The target is a BON domain-containing protein from Bdellovibrio, and the sequence used here may be just one domain of it. The site spans helices, neighbouring strands and loops, mixing charged and polar side chains with a few hydrophobic ones. The binder is a 122-residue nanobody, numbered sequentially rather than by an antibody scheme. All structures and outcomes described here are computed, not measured.

Target sequence: MIKRLIIIFSLTLSSVGFAKTAEDQGRNARDTELTRSIREQIVADQNLSMRAKNITIISKNGLVTLKGAVATNQEQSRVEEIAKKSSGTKSVVNQTEVSTNY

Starting nanobody: QVQLVESGGGLVQAGASLRLSCAASGSTRSVDDIRLGWYRQAPGKQRELVAAIFVFPDITNYADSVKGRFTISRDRAKNMVYLQMNSLKPEDTAVYYCNFKAGYYSYNENSWGQGTQVTVSS

Predicted complex (target, then binder):
């Protein structure tokens, strides 16, 4: 099927572009301030584990990506909530993983 | 890339103190959202973060199990990270690892040392 080969070709180009953009932190003041604000709130939260406090936070043009390990589903939701409520956030991609700590 | 080498581990009695050192060398392309940490791993357990420096906003934080007993610090001029461990307990027995994370995942900066053994006898 020649049409399926064309689709594979198109997906290869799209996947590389989106993945790169989603992972790059913006270096302008708005993006760096957003990352700093989210980090401060997460580190200050008394109900978050040290694992959750050490996640990676990437901000670019209002897109916030969270990566790394958290201890529970509640922590996973909590870090996402903090990011969503931060001034300047337009959307959150939550790529954190729950670790069962056993 | 950053290379880390831990030292200062050993066998001590409960109640004693140890100071772990972590020498950093090499280079990094990222200067934002730097996180310095000491992790430990006891036999049969998962590795856990026990002390961290978040370089901006320049905050330290500790796991509850070590709060008040352990202190993380750094010497920027010497590229050293330290863990002062006071009032050691048998439960602190573990391999301790220094960790450097720097923020932006076009270049994954997540560096670990080889670890240093701390054994606390009762």
């Amino acid at each position: 099927m020649i049409k399926r080969l064309i689709i594979i070709f198109s997906l290869t180009l799209s996947s590389v572009g989106f993945a790169k953009t989603a992972e790059d932190q913006g270096r302008n003041a708005r993006d760096t301030e957003l990352t700093r604000s989210i980090r401060e709130q997460i580190v200050a939260d008394q109900n978050l584990s040290m694992r959750a406090k050490n996640i990676t936070i990437i901000s670019k043009n209002g897109l916030v990506t969270l990566k790394g390990a958290v201890a529970t589903n509640q922590e996973q939701s909590r870090v996402e909530e903090i990011a969503k409520k931060s001034s300047g956030t337009k959307s959150v991609v939550n790529q954190t993983e729950v670790s069962t700590n056993y | 890339q950053v290379q880390l080498v831990e030292s200062g581990g050993g066998l001590v009695q409960a109640g004693a103190s140890l100071r772990l050192s972590c020498a950093a060398s090499g280079s990094t392309r990222s200067v934002d959202d730097i996180r310095l940490g000491w992790y430990r791993q006891a036999p049969g357990k998962q590795r856990e973060l026990v002390a961290a420096i978040f370089v901006f906003p320049d905050i330290t934080n500790y796991a509850d199990s070590v709060k008040g007993r352990f202190t993380i610090s750094r010497d920027r001029a010497k590229n050293m990270v330290y863990l002062q461990m006071n009032s050691l307990k048998p439960e602190d027995t573990a391999v301790y690892y220094c960790n450097f994370k720097a923020g932006y995942y076009s270049y994954n900066e997540n560096s670990w040392g080889q670890g240093t053994q701390v054994t606390v006898s009762s």

Each variant is made from, and compared with, the parent sequence, meaning the best design so far. Swaps are always in the binder.

The first swap, D33A, removes a CDR1 aspartate that forms a salt bridge with target Arg39. It is predicted to be harmful, and the variant has no reliable binding pose. Alanine cannot pair with arginine, so the lost charge is the likely cause.

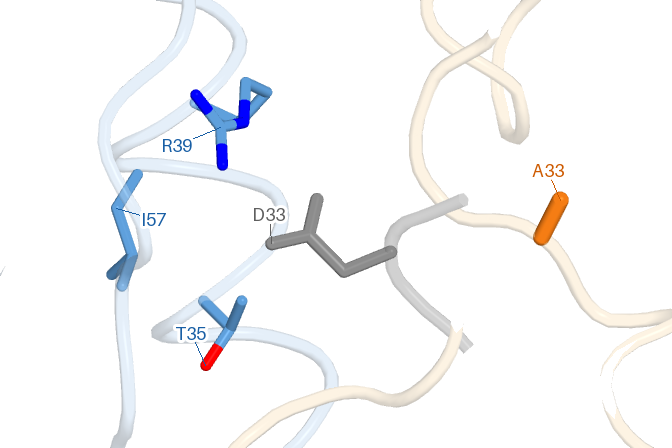
D33A on the parent's pose near target Thr35, Arg39 and Ile57, with the old side chain gray, the new one orange and target residues blue. Here and below, any dashes link polar atoms that lie close in one sampled model; a bond that most other predictions lack is treated as absent in the text.

In CDR2, F54D replaces a phenylalanine that rests against target Arg39, Val43 and Lys53. The swap is predicted to be very harmful, leaving no dependable pose. An acid might seem suited to basic neighbours, but arginine and lysine also have long hydrocarbon stems, which a ring probably covers better.

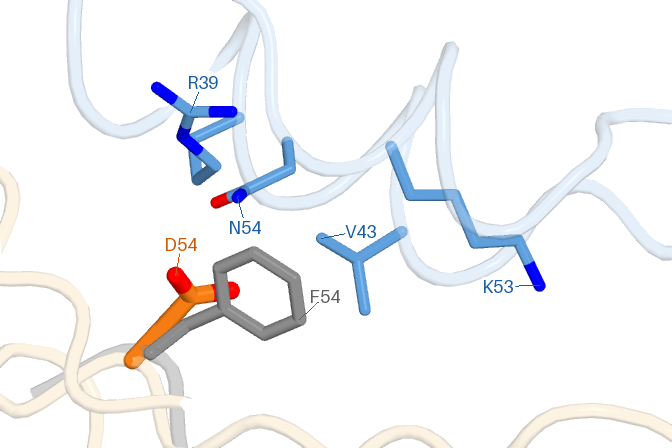
F54D on the parent's pose, beside target Arg39, Val43 and Lys53.

Binder Arg35, in CDR1, hydrogen-bonds to the backbone of target Asn54 and Ile55, while lying near the like charge of target Arg39. Changing it with R35Q is predicted to be very harmful. No convincing pose remains, which suggests that arginine's reach and hydrogen bonding outweigh any repulsion.

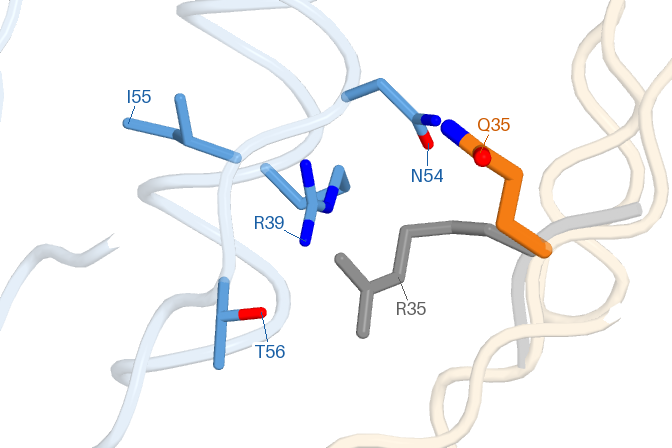
R35Q on the parent's pose, near target Arg39, Asn54 and Ile55.

G103N/Y105D alters CDR3, where Gly103 grazes target Thr56 and Ile58, and Tyr105 lies against target Ile58 and Lys67. The pair is predicted to be harmful, and its placement is uncertain. Crowding at the glycine or loss of the ring could be responsible.

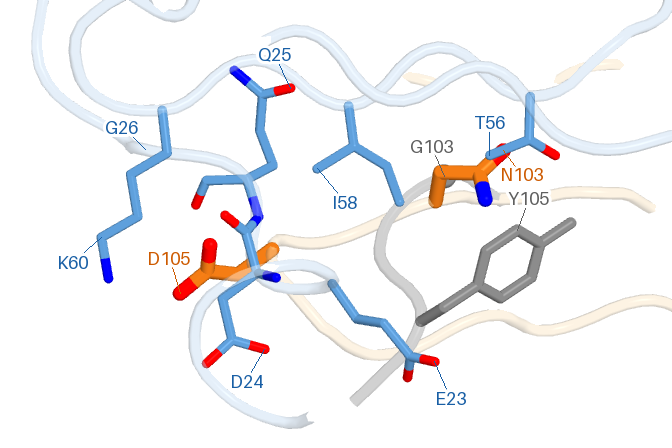
G103N/Y105D on the parent's pose, near target Asp24, Thr56 and Ile58.

F54G/P57M changes the ring over target Arg39, Val43 and Lys53, along with a CDR2 proline touching target Glu40. This variant is predicted to be very harmful and yields no trustworthy pose. Glycine removes packing surface and both swaps may loosen the loop, but their effects cannot be separated.

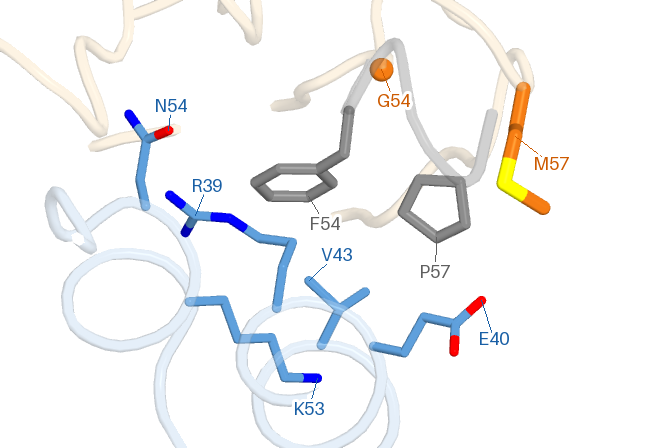
F54G/P57M on the parent's pose, near target Arg39, Glu40 and Val43.

D33N/Y105N puts amides in place of the acid paired with target Arg39 and the ring against target Ile58 and Lys67. The combination is predicted to be harmful. In a shifted pose, binder Asn33 hydrogen-bonds to the target's Ile57 backbone, while binder Asn105 touches target Glu23 and Ile58 and bonds to Lys67. Binder Arg35 trades its backbone bonds for one to the side chain of target Asn54. The new bonds may not repay the missing salt bridge and ring.

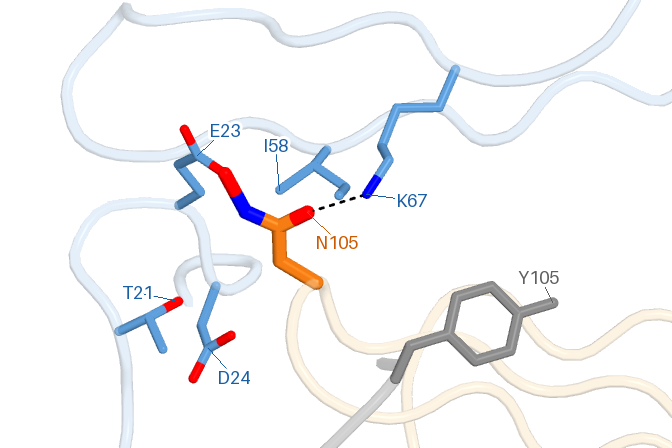
Y105N with the old binder overlaid, near target Glu23, Ile58 and Lys67.

F54Q/G103D replaces the ring on target Arg39, Val43 and Lys53 and the glycine skimming target Thr56 and Ile58. Together the swaps are predicted to be very harmful, with no settled pose. That fits a need for hydrophobic surface at binder position 54, though the added aspartate could contribute.

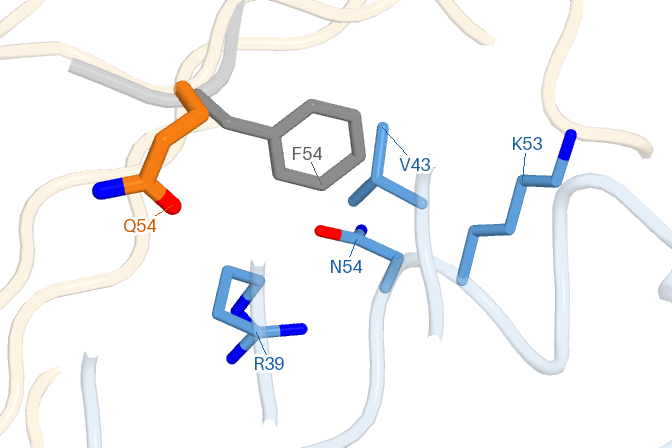
F54Q on the parent's pose, beside target Arg39, Val43 and Lys53.

F54M/Y105F changes the binder's rings against target Arg39, Val43 and Lys53 and against target Ile58 and Lys67. It is predicted to be harmful. The nanobody shifts, with its Met54 on target Arg39, Val43 and Asn54, and its Phe105 on target Glu23 and Lys67, bonding through its backbone to Asp24. Binder Asn61 loses hold of target Val43 and Met50. Flexible methionine may imitate a flat ring imperfectly, although this pair alone cannot show that.

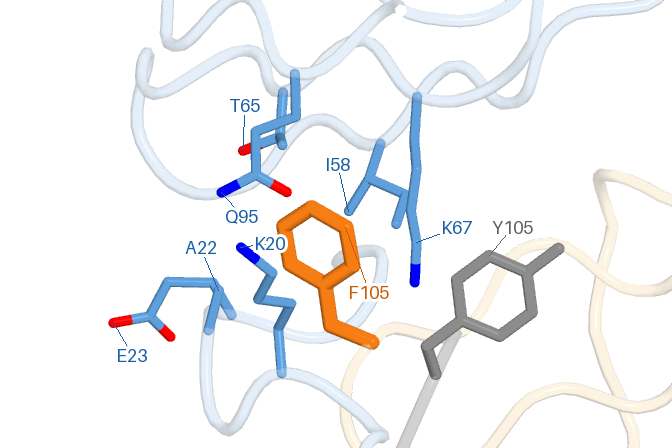
Y105F with the old binder overlaid, near target Glu23, Ile58 and Lys67.

R35W puts tryptophan where arginine bonds to the backbone of target Asn54 and Ile55. This swap is predicted to be very harmful, and the binder finds no clear position. A rigid indole probably cannot reproduce arginine's spread of hydrogen-bond donors.

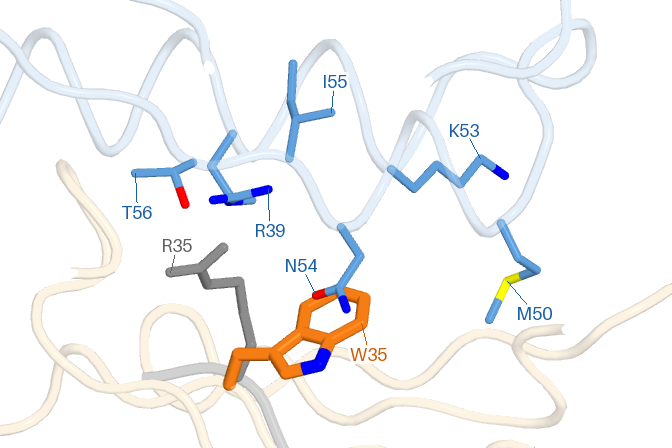
R35W on the parent's pose, near target Arg39, Asn54 and Ile55.

R35L/P57A replaces that same backbone-binding arginine and the proline against target Glu40. The variant is predicted to be very harmful and lacks a reliable pose. Leucine's side chain cannot hydrogen-bond, a plausible cause, but the proline's share is unknown.

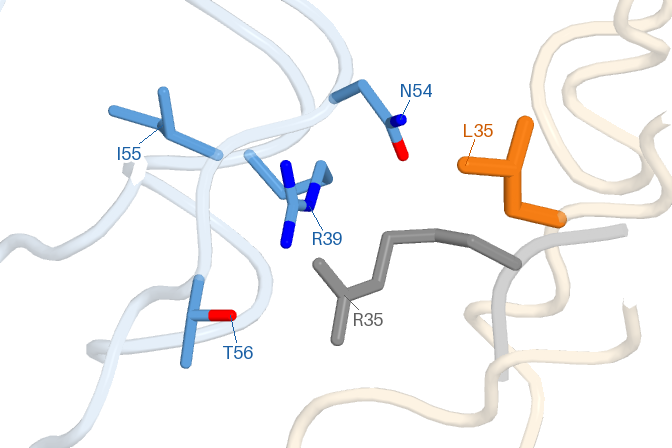
R35L near target Arg39, Asn54 and Ile55.

With R35Y, a phenol replaces the arginine that reaches the main chain of target Asn54 and Ile55. It is predicted to be very harmful, with no credible pose. A lone hydroxyl appears to be a poor substitute for a guanidinium group.

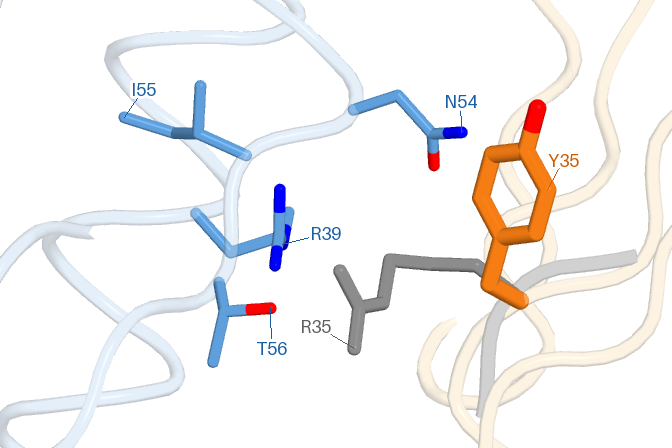
R35Y on the parent's pose, near target Asn54, Ile55 and Thr56.

Y105F removes only the hydroxyl from the ring against target Ile58 and Lys67. The swap is predicted to be harmless, performing about like the parent sequence, and is not kept. In a shifted pose, the ring retains those partners and adds target Ala22, Glu23, Asp24 and Thr65, with a backbone bond to Asp24. The hydroxyl seems dispensable, which points to methionine as the likelier problem in F54M/Y105F.

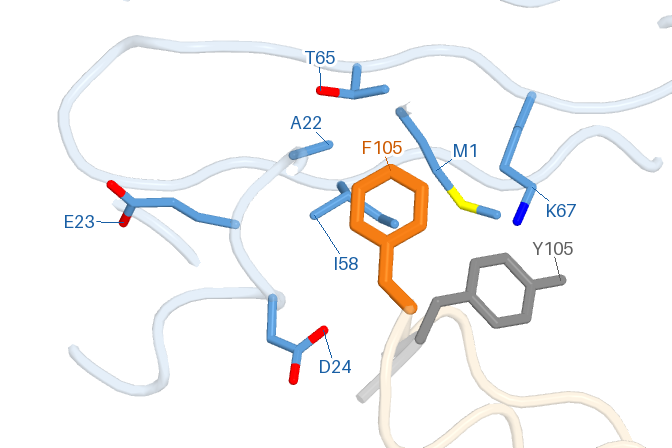
Y105F among target Glu23, Asp24, Ile58 and Lys67.

K101R changes a CDR3 lysine that only brushes target Asn54. It is predicted to be very helpful, and this variant becomes the parent sequence. The arginine presses against target Asn54 and hydrogen-bonds to its backbone, despite the nearby positive charge of target Arg39. As the pose shifts, binder Arg35 moves from the target backbone to the Asn54 side chain, binder Asn61 meets target Lys53, and binder Tyr104 meets target Asp24. The arginines now share the target's Asn54, which plausibly anchors the interface better.

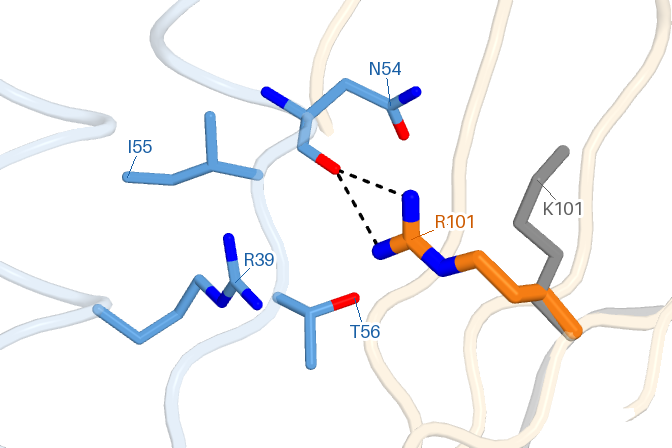
K101R with the old binder overlaid, near target Arg39, Asn54 and Ile55.

F54Y adds a hydroxyl to the ring, which now sits on target Arg39, Val43 and Asn54. The change is predicted to be very harmful. Tyrosine keeps that packing and bonds to target Asn54 and the Lys53 backbone. However, binder Arg101 loses its bond to the target's Asn54 backbone, and binder Tyr104 loses its backbone bond to target Lys67. The hydroxyl may disrupt a better arrangement, so extra hydrogen bonds need not be a gain.

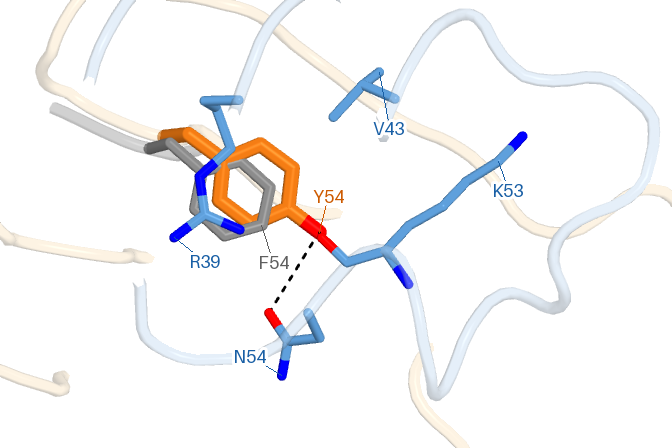
F54Y beside target Arg39, Val43, Lys53 and Asn54.

D33E/F56L lengthens the acid paired with target Arg39 and replaces a CDR2 phenylalanine that, in this parent, touches target Arg4. The pair is predicted to be helpful and is carried forward with K101R. Binder Glu33 keeps the salt bridge, contacts target Thr56 and bonds to the Ile57 backbone. Binder Leu56 settles against target Gln25, Thr32 and Thr35, while binder Arg29 and Ser30 pick up target Phe18 and Arg27, respectively. Longer reach and a snugger fit could both help, but neither swap is tested alone.

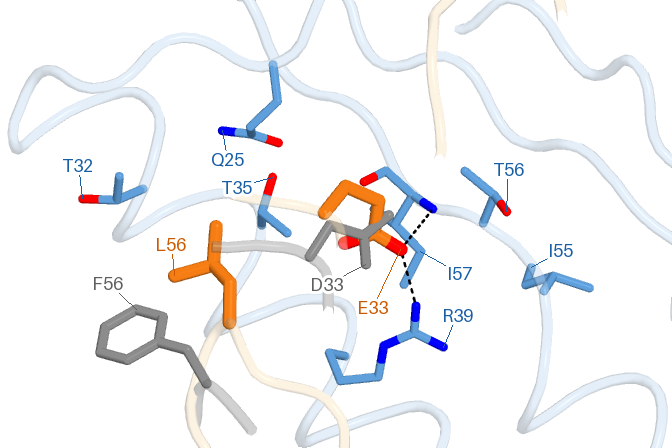
D33E/F56L among target Gln25, Thr32, Thr35, Arg39 and Ile57.

F54Y/G103P changes the ring on target Arg39 and Asn54 and the glycine lightly touching target Thr56 and Ile58. This variant is predicted to be very harmful. Tyrosine again bonds to target Asn54 and the Lys53 backbone, and proline rests on target Thr56, but binder Glu33 loses target Thr56 and Ile57. Given its earlier result, tyrosine may be enough to explain this, leaving proline's effect unclear.

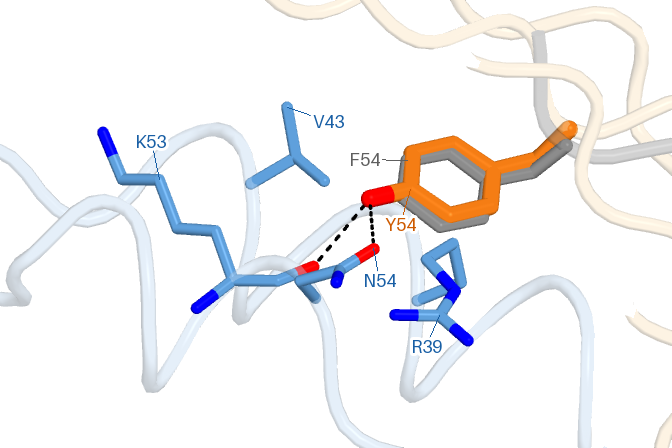
F54Y near target Arg39, Lys53 and Asn54.

R35F replaces the arginine that now hydrogen-bonds to the side chain of target Asn54. It is predicted to be very harmful, and no stable placement emerges. Phenylalanine has no side-chain donor, and the arginine seems necessary even with binder Arg101 present.

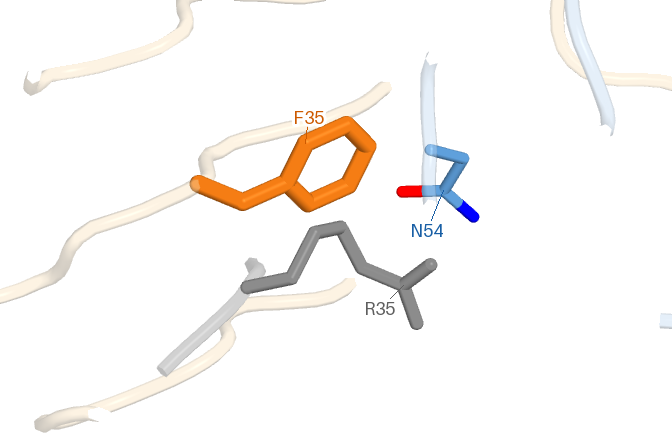
R35F beside target Asn54.

G26P/V31I changes CDR1 residues that make only glancing contact with target Ile7 and Arg27, respectively. The swaps are predicted to be very harmful. Neither new residue touches the target consistently, and the pose moves. Binder Ser106 gains bonds to target Asp24, but binder Arg29, Glu33 and Tyr104 lose their links to target Phe18, Ile57 and Lys67. The old contacts hardly explain so large an effect, and a change in loop shape is one possibility.

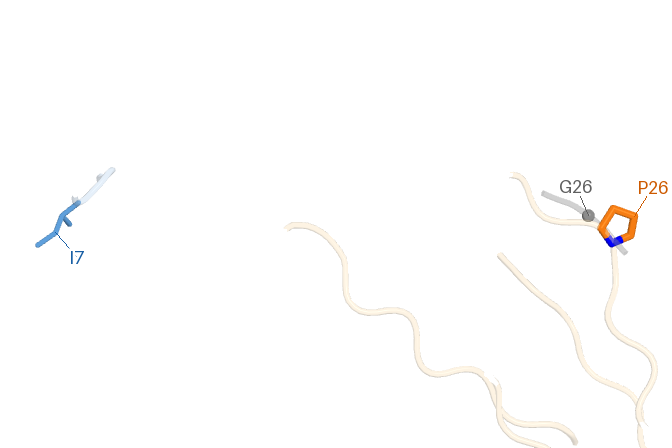
G26P near target Ile7.

The best design carries D33E/F56L/K101R. It is predicted to be much better than the starting nanobody, with a confidently modelled interface.

Final sequence: QVQLVESGGGLVQAGASLRLSCAASGSTRSVDEIRLGWYRQAPGKQRELVAAIFVLPDITNYADSVKGRFTISRDRAKNMVYLQMNSLKPEDTAVYYCNFRAGYYSYNENSWGQGTQVTVSS

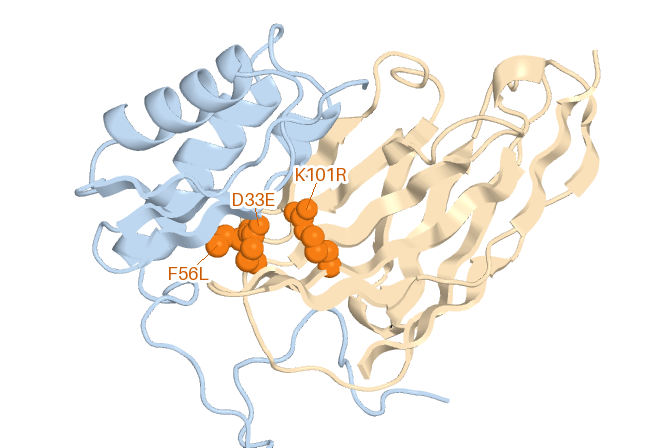
The whole final complex, with the target pale blue, the binder pale orange and side chains that differ from the start as orange spheres.

The predictions favor a binder built around target Arg39 and Asn54. Binder position 33 wants an acid to pair with target Arg39, and the best design uses glutamate, which also reaches the neighbouring strand. Positions 35 and 101 want arginines that hydrogen-bond to the side chain and backbone of target Asn54, even with a like charge nearby. Position 54 wants phenylalanine lying across those same target residues.

Around this core, binder Leu56 suits the patch at target Thr32 and Thr35, though its benefit is seen only alongside Glu33. Position 105 accepts tyrosine or phenylalanine near target Glu23, Asp24 and Lys67, where the CDR3 backbone also makes hydrogen bonds.

The predictions argue against removing the charge at binder position 33, replacing binder Arg35 with an amide or a ring, and making position 54 polar, even by one hydroxyl. Changes to binder Gly26, Val31, Pro57 and Gly103 appear only in unfavorable combinations, so their individual roles are unresolved and they are best left as they are.